Nanobody replacements against prophage PssSM-03

The target is a protein from prophage PssSM-03 of Gammaproteobacteria, or possibly one domain of it.

Target sequence: MSKPFDMTLFLSGVLTGSKATQQRHLRQARVMQAVIQQRWQRDNPWTWQLKHVRWFLTQHLKDHSDATRYYYRLTALLIWKRLGSGQGLLI

Starting nanobody, numbered sequentially rather than by an antibody scheme: EVQLVESGGGLVQPGRSLTLSCAASGFTVSDAIMGWYRQAPGKQRELVAAIFETLTGYADSVKGRFTISRDNAKNSIYLQMNSLRPEDTALYYCAADIRGSSKSYWGQGTQVTVSS

The predicted pose of the binder on its target:
């Protein structure tokens, strides 16, 4: 049985901080998932490239506060940490 | 075809132990983020434990009592459940986020009932 890609399982083990902080990261990761899927047709982080995340942070969030962009940047770093890339996320 | 098959559920007394197994086919468990979820009647499904490479994670309610493990030779994961409590009663699911896959995969679940 298969279902839409589960961001909770994907980020398990890399989330830190309070329950509220972890829930914020999950909520923001799901927003990124939906927005990047709508714009780029990439519905899970295994298929994301740097340009997709950079577009999200710089263009999709361009009219949001600096604090909002900062928290989304932290979520993006956790996603990249989970991906285990030897090259990492160079934002 | 990706399949996840849970086993090892049953009726046990409080304070006892039980080991759940999840046999995977159609992918290699070391290529996936593997997890155990549970759902009690009338409650939301919750992630209980997860494993990927050397990293493990647990729900606060089970830390110190439950242990997730992986056996790559048997292409399986396990959940060792110690000091079982009535609130651990639930349907337990194995789940996988496979590297490169656009979907998450789920087993059909194995029932654990903790009761006098």
């Amino acid at each position: 049985m298969s279902k839409p890609f589960d961001m909770t399982l994907f980020l398990s083990g890399v989330l830190t901080g309070s329950k509220a902080t972890q829930q914020r990261h999950l909520r923001q990761a799901r927003v990124m998932q939906a927005v990047i899927q709508q714009r780029w047709q990439r519905d899970n982080p295994w298929t994301w490239q740097l340009k997709h995340v950079r577009w999200f942070l710089t263009q999709h969030l361009k009219d949001h506060s600096d604090a909002t962009r900062y928290y989304y940047r932290l979520t993006a770093l956790l996603i990249w940490k989970r991906l285990g890339s030897g090259q990492g996320l160079l934002i | 075809e990706v399949q996840l098959v849970e086993s090892g559920g049953g009726l046990v007394q409080p304070g006892r132990s039980l080991t759940l197994s999840c046999a995977a086919s159609g992918f290699t468990v070391s290529d996936a983020i593997m997890g155990w979820y549970r759902q009690a009647p009338g409650k939301q499904r919750e992630l209980v434990a997860a494993i990927f490479e050397t990293l493990t994670g647990y729900a606060d309610s089970v830390k110190g009592r439950f242990t997730i493990s992986r056996d790559n030779a048997k292409n399986s994961i396990y959940l060792q459940m110690n000091s079982l409590r009535p609130e651990d009663t639930a349907l337990y699911y194995c789940a996988a986020d496979i590297r490169g896959s656009s979907k998450s995969y789920w087993g059909q679940g194995t029932q654990v009932t903790v009761s006098s």

None of these binders was made or tested; the structures and binding effects are all predictions.

What happens on changing the binder's methionine 34 to phenylalanine, serine 102 to tryptophan and serine 104 to tyrosine?

Result: Predicted binding is reduced, and the starting design stays. Met34 in CDR1 and Ser102 in CDR3 only graze the target, but Ser104 in CDR3 forms a backbone hydrogen bond with target Lys3 and a side-chain one to the backbone of target Asp6. The mutant has no reliable modelled pose, so crowding by the rings is only an inference.

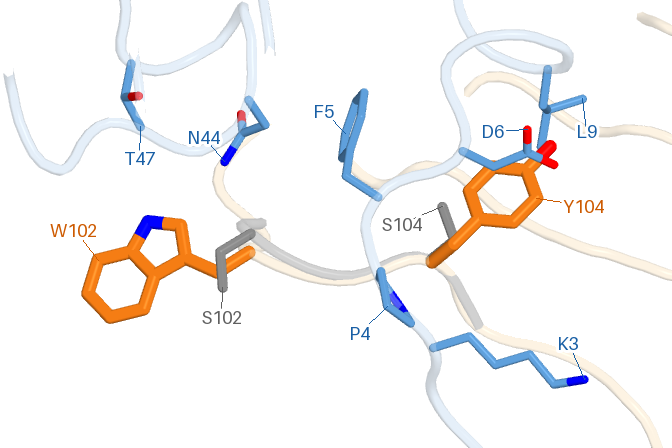
Serine 104 to tyrosine and serine 102 to tryptophan near target Lys3, Phe5 and Asp6, with old side chains gray, new ones orange and target residues blue. Throughout, dashed lines are the polar contacts of just the one model drawn; the text counts only contacts that most of the models share.

What about lysine 103 to aspartate with serine 104 to phenylalanine, both in CDR3?

Result: The pair is predicted to diminish binding and is dropped. Binder Lys103 originally rests against target Ser2. The mutant, which cannot be placed with confidence, reverses that charge and removes the hydrogen-bonding hydroxyl next door; either could matter.

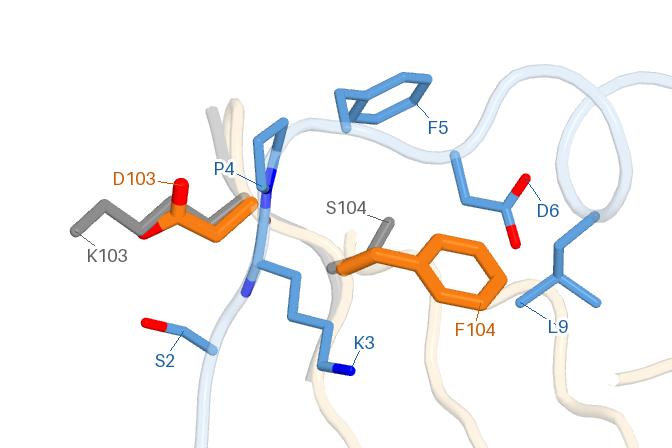
Serine 104 to phenylalanine and lysine 103 to aspartate near target Ser2, Lys3 and Asp6.

How does the binder respond to phenylalanine 52 to leucine and alanine 95 to tyrosine?

Result: Predicted binding is reduced, so neither is kept. Phe52 in CDR2 lies against target Arg82, while Ala95 in CDR3 just brushes target Leu9. Aromatic faces suit arginine, so losing the ring may hurt, but no dependable pose shows this.

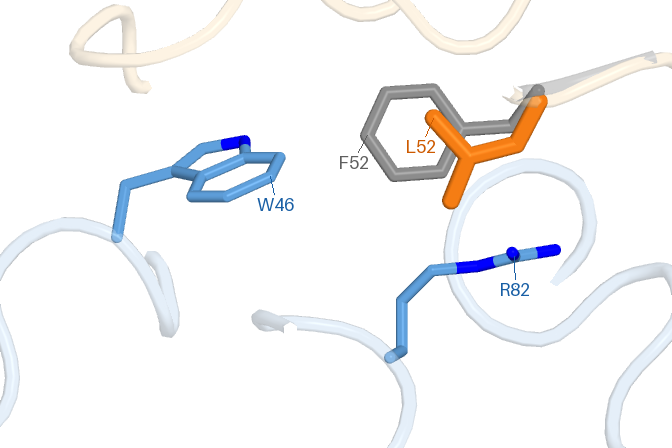
Phenylalanine 52 to leucine near target Trp46 and Arg82.

What follows from arginine 99 to serine and tyrosine 105 to valine in CDR3?

Result: These replacements are predicted to diminish binding and are set aside. Binder Arg99 leans on target Trp46, and binder Tyr105 on target Ser2. Shorter side chains may not reach those partners, though the mutant's placement is uncertain.

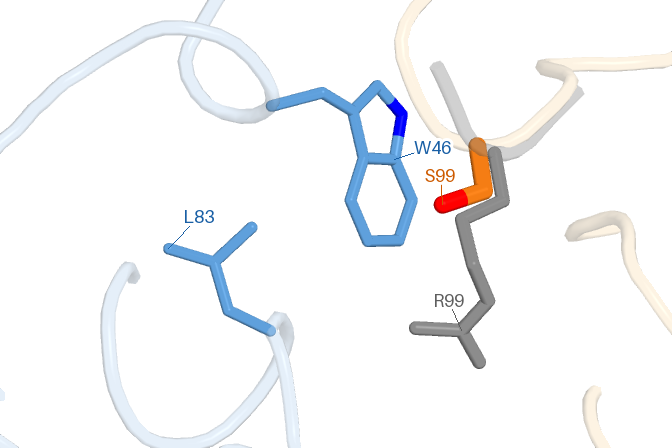
Arginine 99 to serine near target Trp46 and Leu83.

What is the effect of isoleucine 33 to glycine, phenylalanine 52 to tryptophan and serine 104 to phenylalanine?

Result: Predicted binding is reduced relative to the start. Ile33 in CDR1 nestles against target Leu9, Phe10 and Arg82, and glycine has no side chain to cover that largely hydrophobic patch. With two other contact residues altered and no trustworthy pose, the cause cannot be singled out.

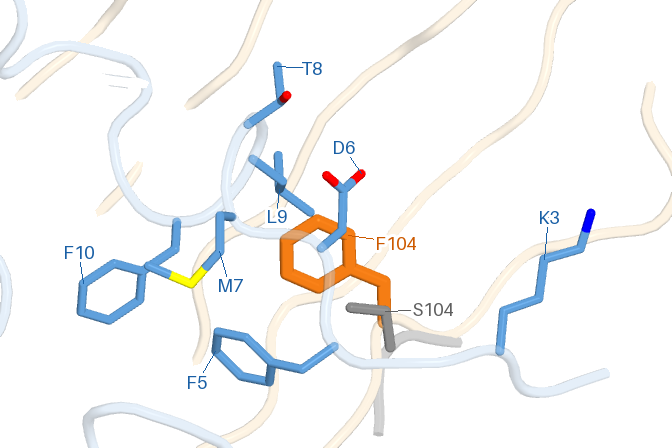
Serine 104 to phenylalanine near target Lys3, Phe5 and Asp6.

How does CDR3 take aspartate 97 to methionine, arginine 99 to isoleucine and serine 101 to tyrosine?

Result: The set is predicted to diminish binding and is not kept. Binder Asp97 sits against target Phe5 and Leu9 and hydrogen bonds to the backbone of target Phe10; binder Ser101 makes only glancing contact. Methionine cannot keep that bond, and isoleucine lacks arginine's reach toward target Trp46. The new contacts are unresolved.

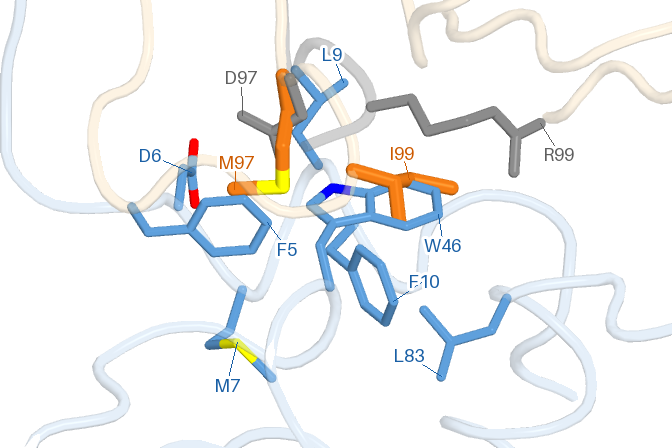
Aspartate 97 to methionine and arginine 99 to isoleucine near target Phe5, Leu9, Phe10 and Trp46.

What comes of isoleucine 33 to phenylalanine, phenylalanine 52 to tyrosine and arginine 99 to tyrosine?

Result: Predicted binding is reduced, and the start remains the best design so far. The original side chains together cover target Leu9, Phe10, Trp46 and Arg82. No reliable pose emerges for the mutant, suggesting that shape may matter more here than added aromatic surface.

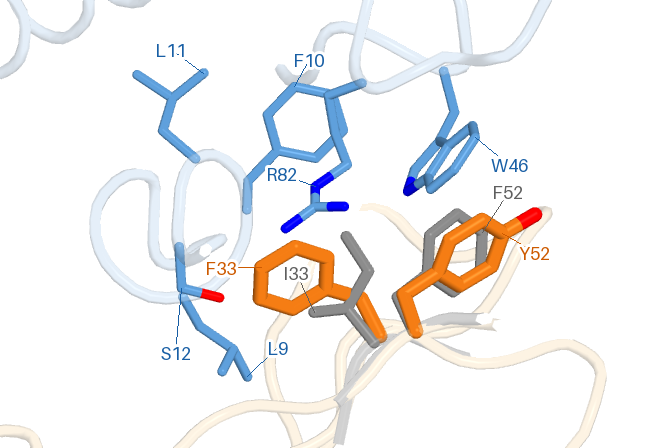
Isoleucine 33 to phenylalanine and phenylalanine 52 to tyrosine near target Leu9, Phe10 and Arg82.

What about leucine 55 to threonine, aspartate 97 to tyrosine and serine 104 to valine?

Result: The combination is predicted to diminish binding and is discarded. Leu55 in CDR2 only skims target Gly13, Val14 and Arg82, whereas binder Asp97 and Ser104 both hydrogen bond to the target backbone. Disturbing those bonds is a plausible cost, but the mutant cannot be positioned reliably.

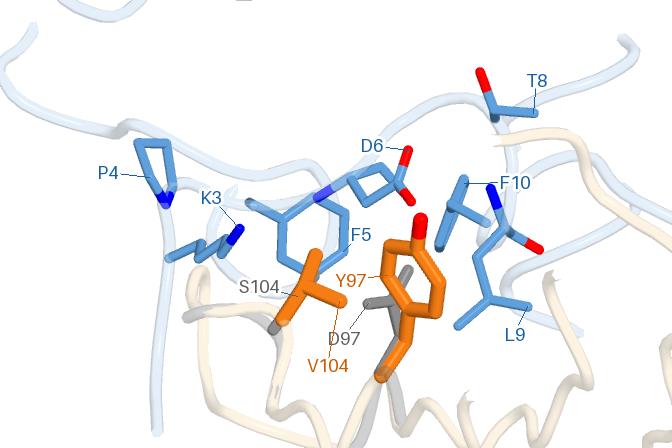
Aspartate 97 to tyrosine and serine 104 to valine near target Phe5, Asp6 and Phe10.

What happens with isoleucine 33 to leucine and glycine 100 to aspartate?

Result: Predicted binding is reduced, leaving the start in place. Leucine shifts the branch point of the side chain facing target Leu9 and Phe10. Aspartate adds charge and restricts the CDR3 backbone where Gly100 grazes target Trp46. Without a dependable pose, either may be responsible.

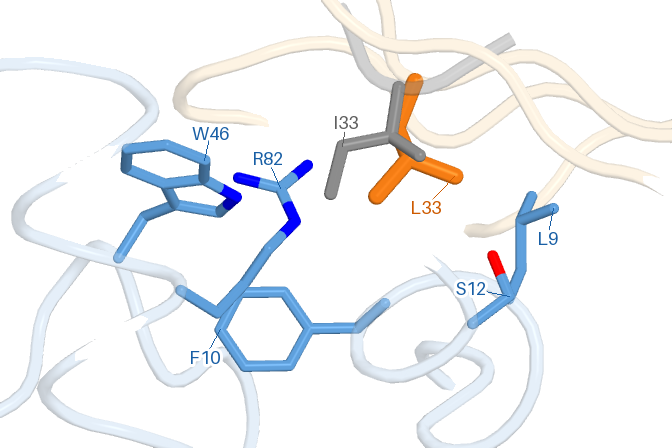
Isoleucine 33 to leucine near target Leu9, Phe10 and Arg82.

How does CDR2 take leucine 55 to arginine and glycine 57 to threonine?

Result: Predicted binding is greatly improved, and this mutant becomes the best design so far. Binder Gly57 had no lasting contact, whereas Thr57 settles against target Ser12 and Gly13, an exposed loop that a small side chain can cover. Elsewhere, binder Ser101 gains a backbone hydrogen bond to target Asn44, and binder Ser104 meets target Phe5. Binder Arg55 trades leucine's light touch for a positive charge near target Arg82, which would normally repel. The contacts point toward threonine, but neither replacement is tried alone.

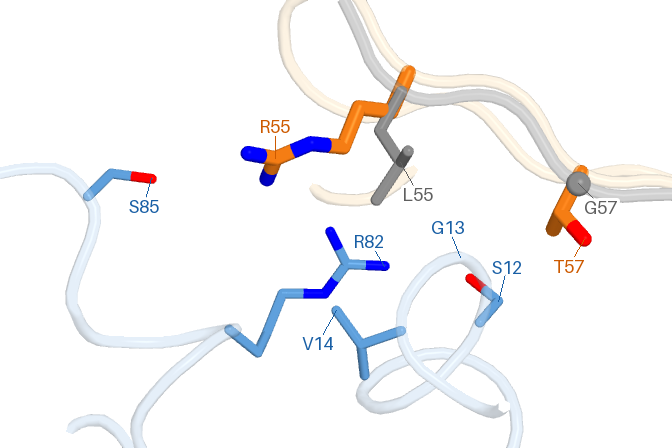
Leucine 55 to arginine and glycine 57 to threonine near target Ser12, Gly13 and Arg82.

On that design, what is the effect of isoleucine 98 to proline and lysine 103 to leucine?

Result: The pair is predicted to diminish binding sharply and is not adopted. In CDR3, Ile98 only brushes target Trp46, and Lys103 rests on target Ser2. The mutant has no credible pose, and these modest contacts do not explain so large a loss.

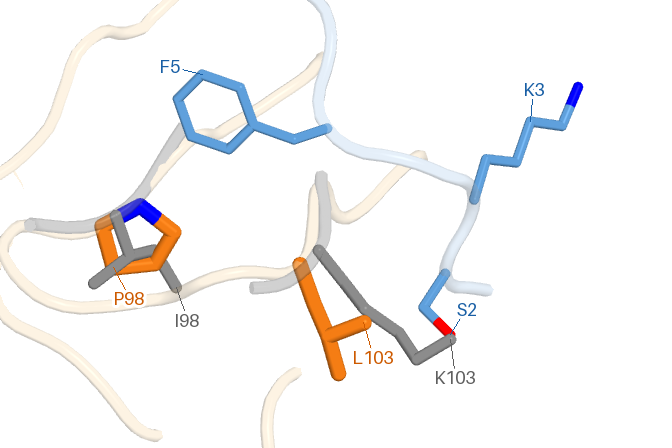
Lysine 103 to leucine and isoleucine 98 to proline, with target Ser2, Lys3 and Phe5.

What comes of threonine 54 to glycine, aspartate 97 to leucine and isoleucine 98 to proline?

Result: Together they are predicted to boost binding greatly, and all three are carried forward. Binder Leu97 gives up aspartate's hydrogen bond but fits against target Phe5, Leu9, Phe10 and Trp46, a nonpolar cluster that plausibly prefers leucine to a buried charge. Binder Pro98 gains a backbone hydrogen bond to target Trp46, while position 54 in CDR2 has no lasting contact before or after.

Binder Ser104 now bonds to the backbone of target Pro4. The binder also loses Tyr37's bond to the backbone of target Leu9, Ser101's bond to target Asn44 and Lys103's contact with target Ser2. Since the previous mutant also had Pro98, proline does not ensure a gain, and the credit belongs to the set.

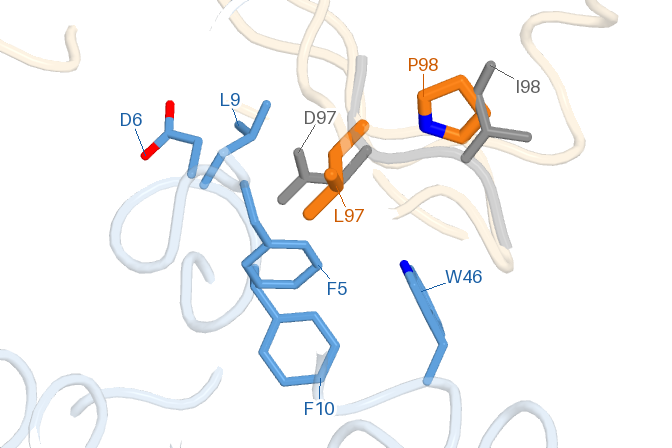
Aspartate 97 to leucine and isoleucine 98 to proline near target Phe5, Leu9, Phe10 and Trp46.

What follows from glutamate 53 to arginine, leucine 97 to alanine and serine 104 to alanine?

Result: Predicted binding is greatly reduced, so the mutant is dropped. Binder Ala97 still meets target Phe5 and Leu9 but no longer reaches Phe10 or Trp46. Binder Ala104 touches target Asp6 but loses the bonds to target Lys3 and Pro4, and binder Tyr105 and Trp106 let go of target Ser2 and Met1. Position 53 in CDR2 still has no steady partner. Thinner packing and a looser hold on the target's N-terminus probably outweigh the regained bond from binder Ser101 to target Asn44.

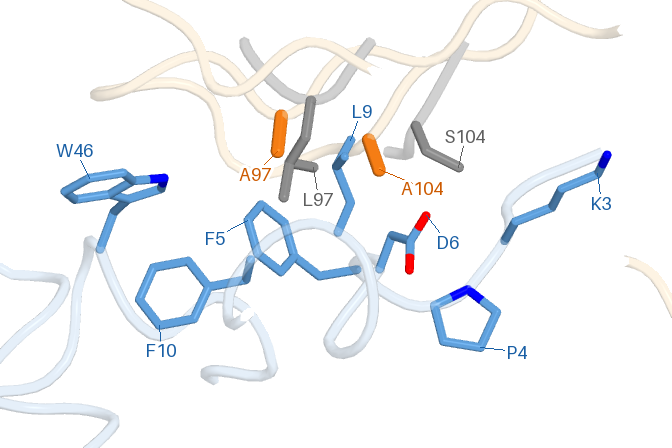
Leucine 97 to alanine and serine 104 to alanine near target Lys3, Pro4, Phe10 and Trp46.

How does the binder respond to isoleucine 33 to proline, phenylalanine 52 to isoleucine and arginine 99 to serine?

Result: These are predicted to diminish binding severely, and none is kept. Binder Ile33 by now touches target Trp46 as well as Leu9, Phe10 and Arg82, with binder Phe52 also on Arg82 and binder Arg99 on Trp46. Replacing all three probably dismantles this patch, although the mutant's pose is undetermined.

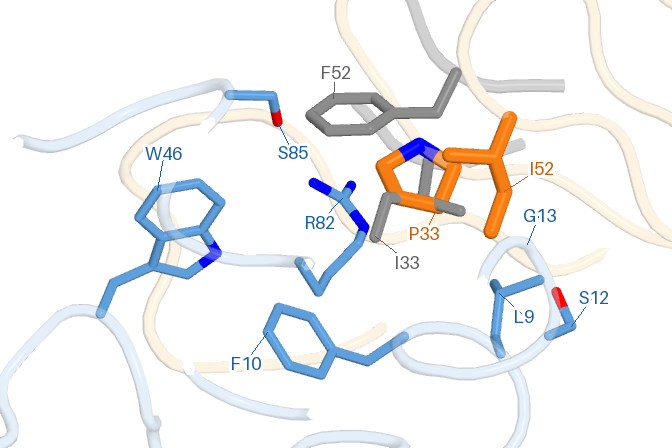
Isoleucine 33 to proline and phenylalanine 52 to isoleucine near target Leu9, Phe10, Trp46 and Arg82.

What about threonine 57 to serine and serine 101 to tyrosine?

Result: Predicted binding is essentially unchanged, and the best design so far stands. Binder Ser57 exchanges threonine's packing for a hydrogen bond to the backbone of target Gly13. Binder Tyr101, like serine, only skims target Phe5, Asn44 and Trp46. Binder Leu47 and Leu97 gain contacts with target Leu9 and Asp6 respectively, while binder Arg55 again nears the like charge of target Arg82. These shifts may cancel.

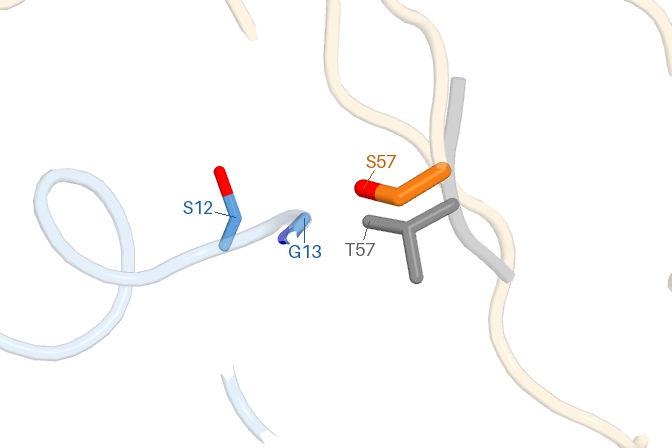
Threonine 57 to serine near target Ser12 and Gly13.

What happens with arginine 99 to glutamine, glycine 100 to aspartate and serine 104 to tyrosine?

Result: Predicted binding is strongly reduced, and the mutant is set aside. CDR3 loses a positive charge and gains a negative one beside target Trp46, whose ring generally favors cations. Tyrosine may also be too large where binder Ser104 bonds to target Lys3 and Pro4. No reliable pose is available to distinguish these ideas.

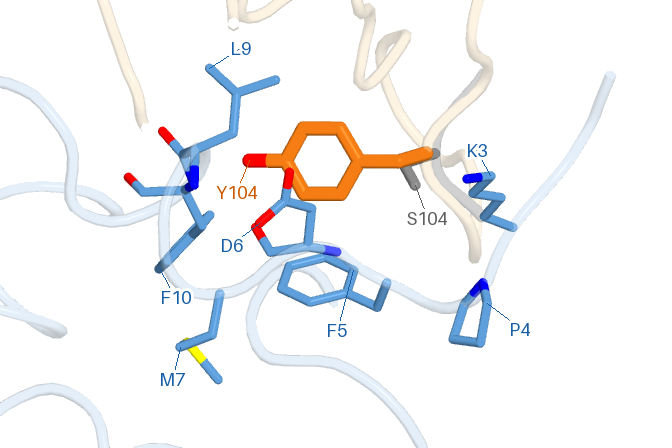
Serine 104 to tyrosine near target Lys3, Pro4 and Phe5.

What is the effect of alanine 96 to valine, glycine 100 to valine and serine 101 to aspartate in CDR3?

Result: The trio is predicted to diminish binding and is not kept. Binder Val96 grazes target Leu9 as alanine did. Binder Val100 and Asp101 brush only target Asn44, losing light contact with Trp46 and, for position 101, Phe5. Yet binder Phe52 gains packing on target Trp46, and binder Arg99 and Ser102 gain hydrogen bonds to target Asn44 and Asp43. The contacts do not clearly explain the loss.

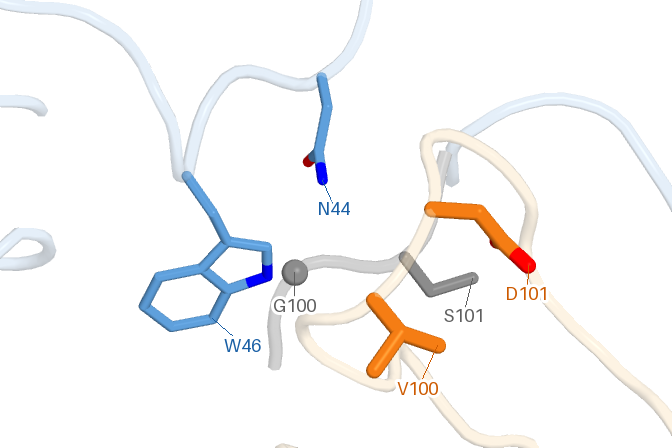
Serine 101 to aspartate and glycine 100 to valine near target Asn44 and Trp46.

The best design overall carries threonine 54 to glycine, leucine 55 to arginine, glycine 57 to threonine, aspartate 97 to leucine and isoleucine 98 to proline. Its predicted binding is greatly improved over the start, and its interface is modelled with confidence.

Final sequence: EVQLVESGGGLVQPGRSLTLSCAASGFTVSDAIMGWYRQAPGKQRELVAAIFEGRTTYADSVKGRFTISRDNAKNSIYLQMNSLRPEDTALYYCAALPRGSSKSYWGQGTQVTVSS

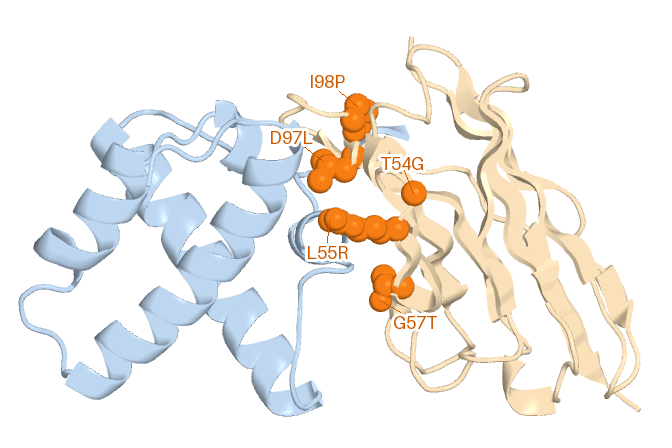
The whole final complex, with the target pale blue, the binder pale orange and side chains that differ from the start as orange spheres.

What does this target want from a binder? The predictions favor medium-sized aliphatic side chains over target Phe5, Leu9, Phe10 and Trp46, supplied by binder Ile33 and Leu97. Around them, they favor aromatic Phe52 against target Arg82, the Pro98 backbone and long Arg99 side chain at target Trp46, and a small hydroxyl-bearing residue, threonine or serine, at binder position 57 beside target Gly13.

They also favor pairing with the target's N-terminal backbone: binder Ser102, Ser104 and Trp106 bond to target Phe5, Lys3 and Met1, and the Ser104 hydroxyl reaches target Pro4. Binder Tyr105, Tyr37 and Leu47 add contacts with target Ser2, Asp6 and Thr8.

The predictions argue against shrinking binder Leu97 or replacing binder Ile33, Phe52, Arg99, Gly100, Lys103 or Ser104, since every mutant that does so has reduced predicted binding. All replacements come in groups, so these preferences remain inferences.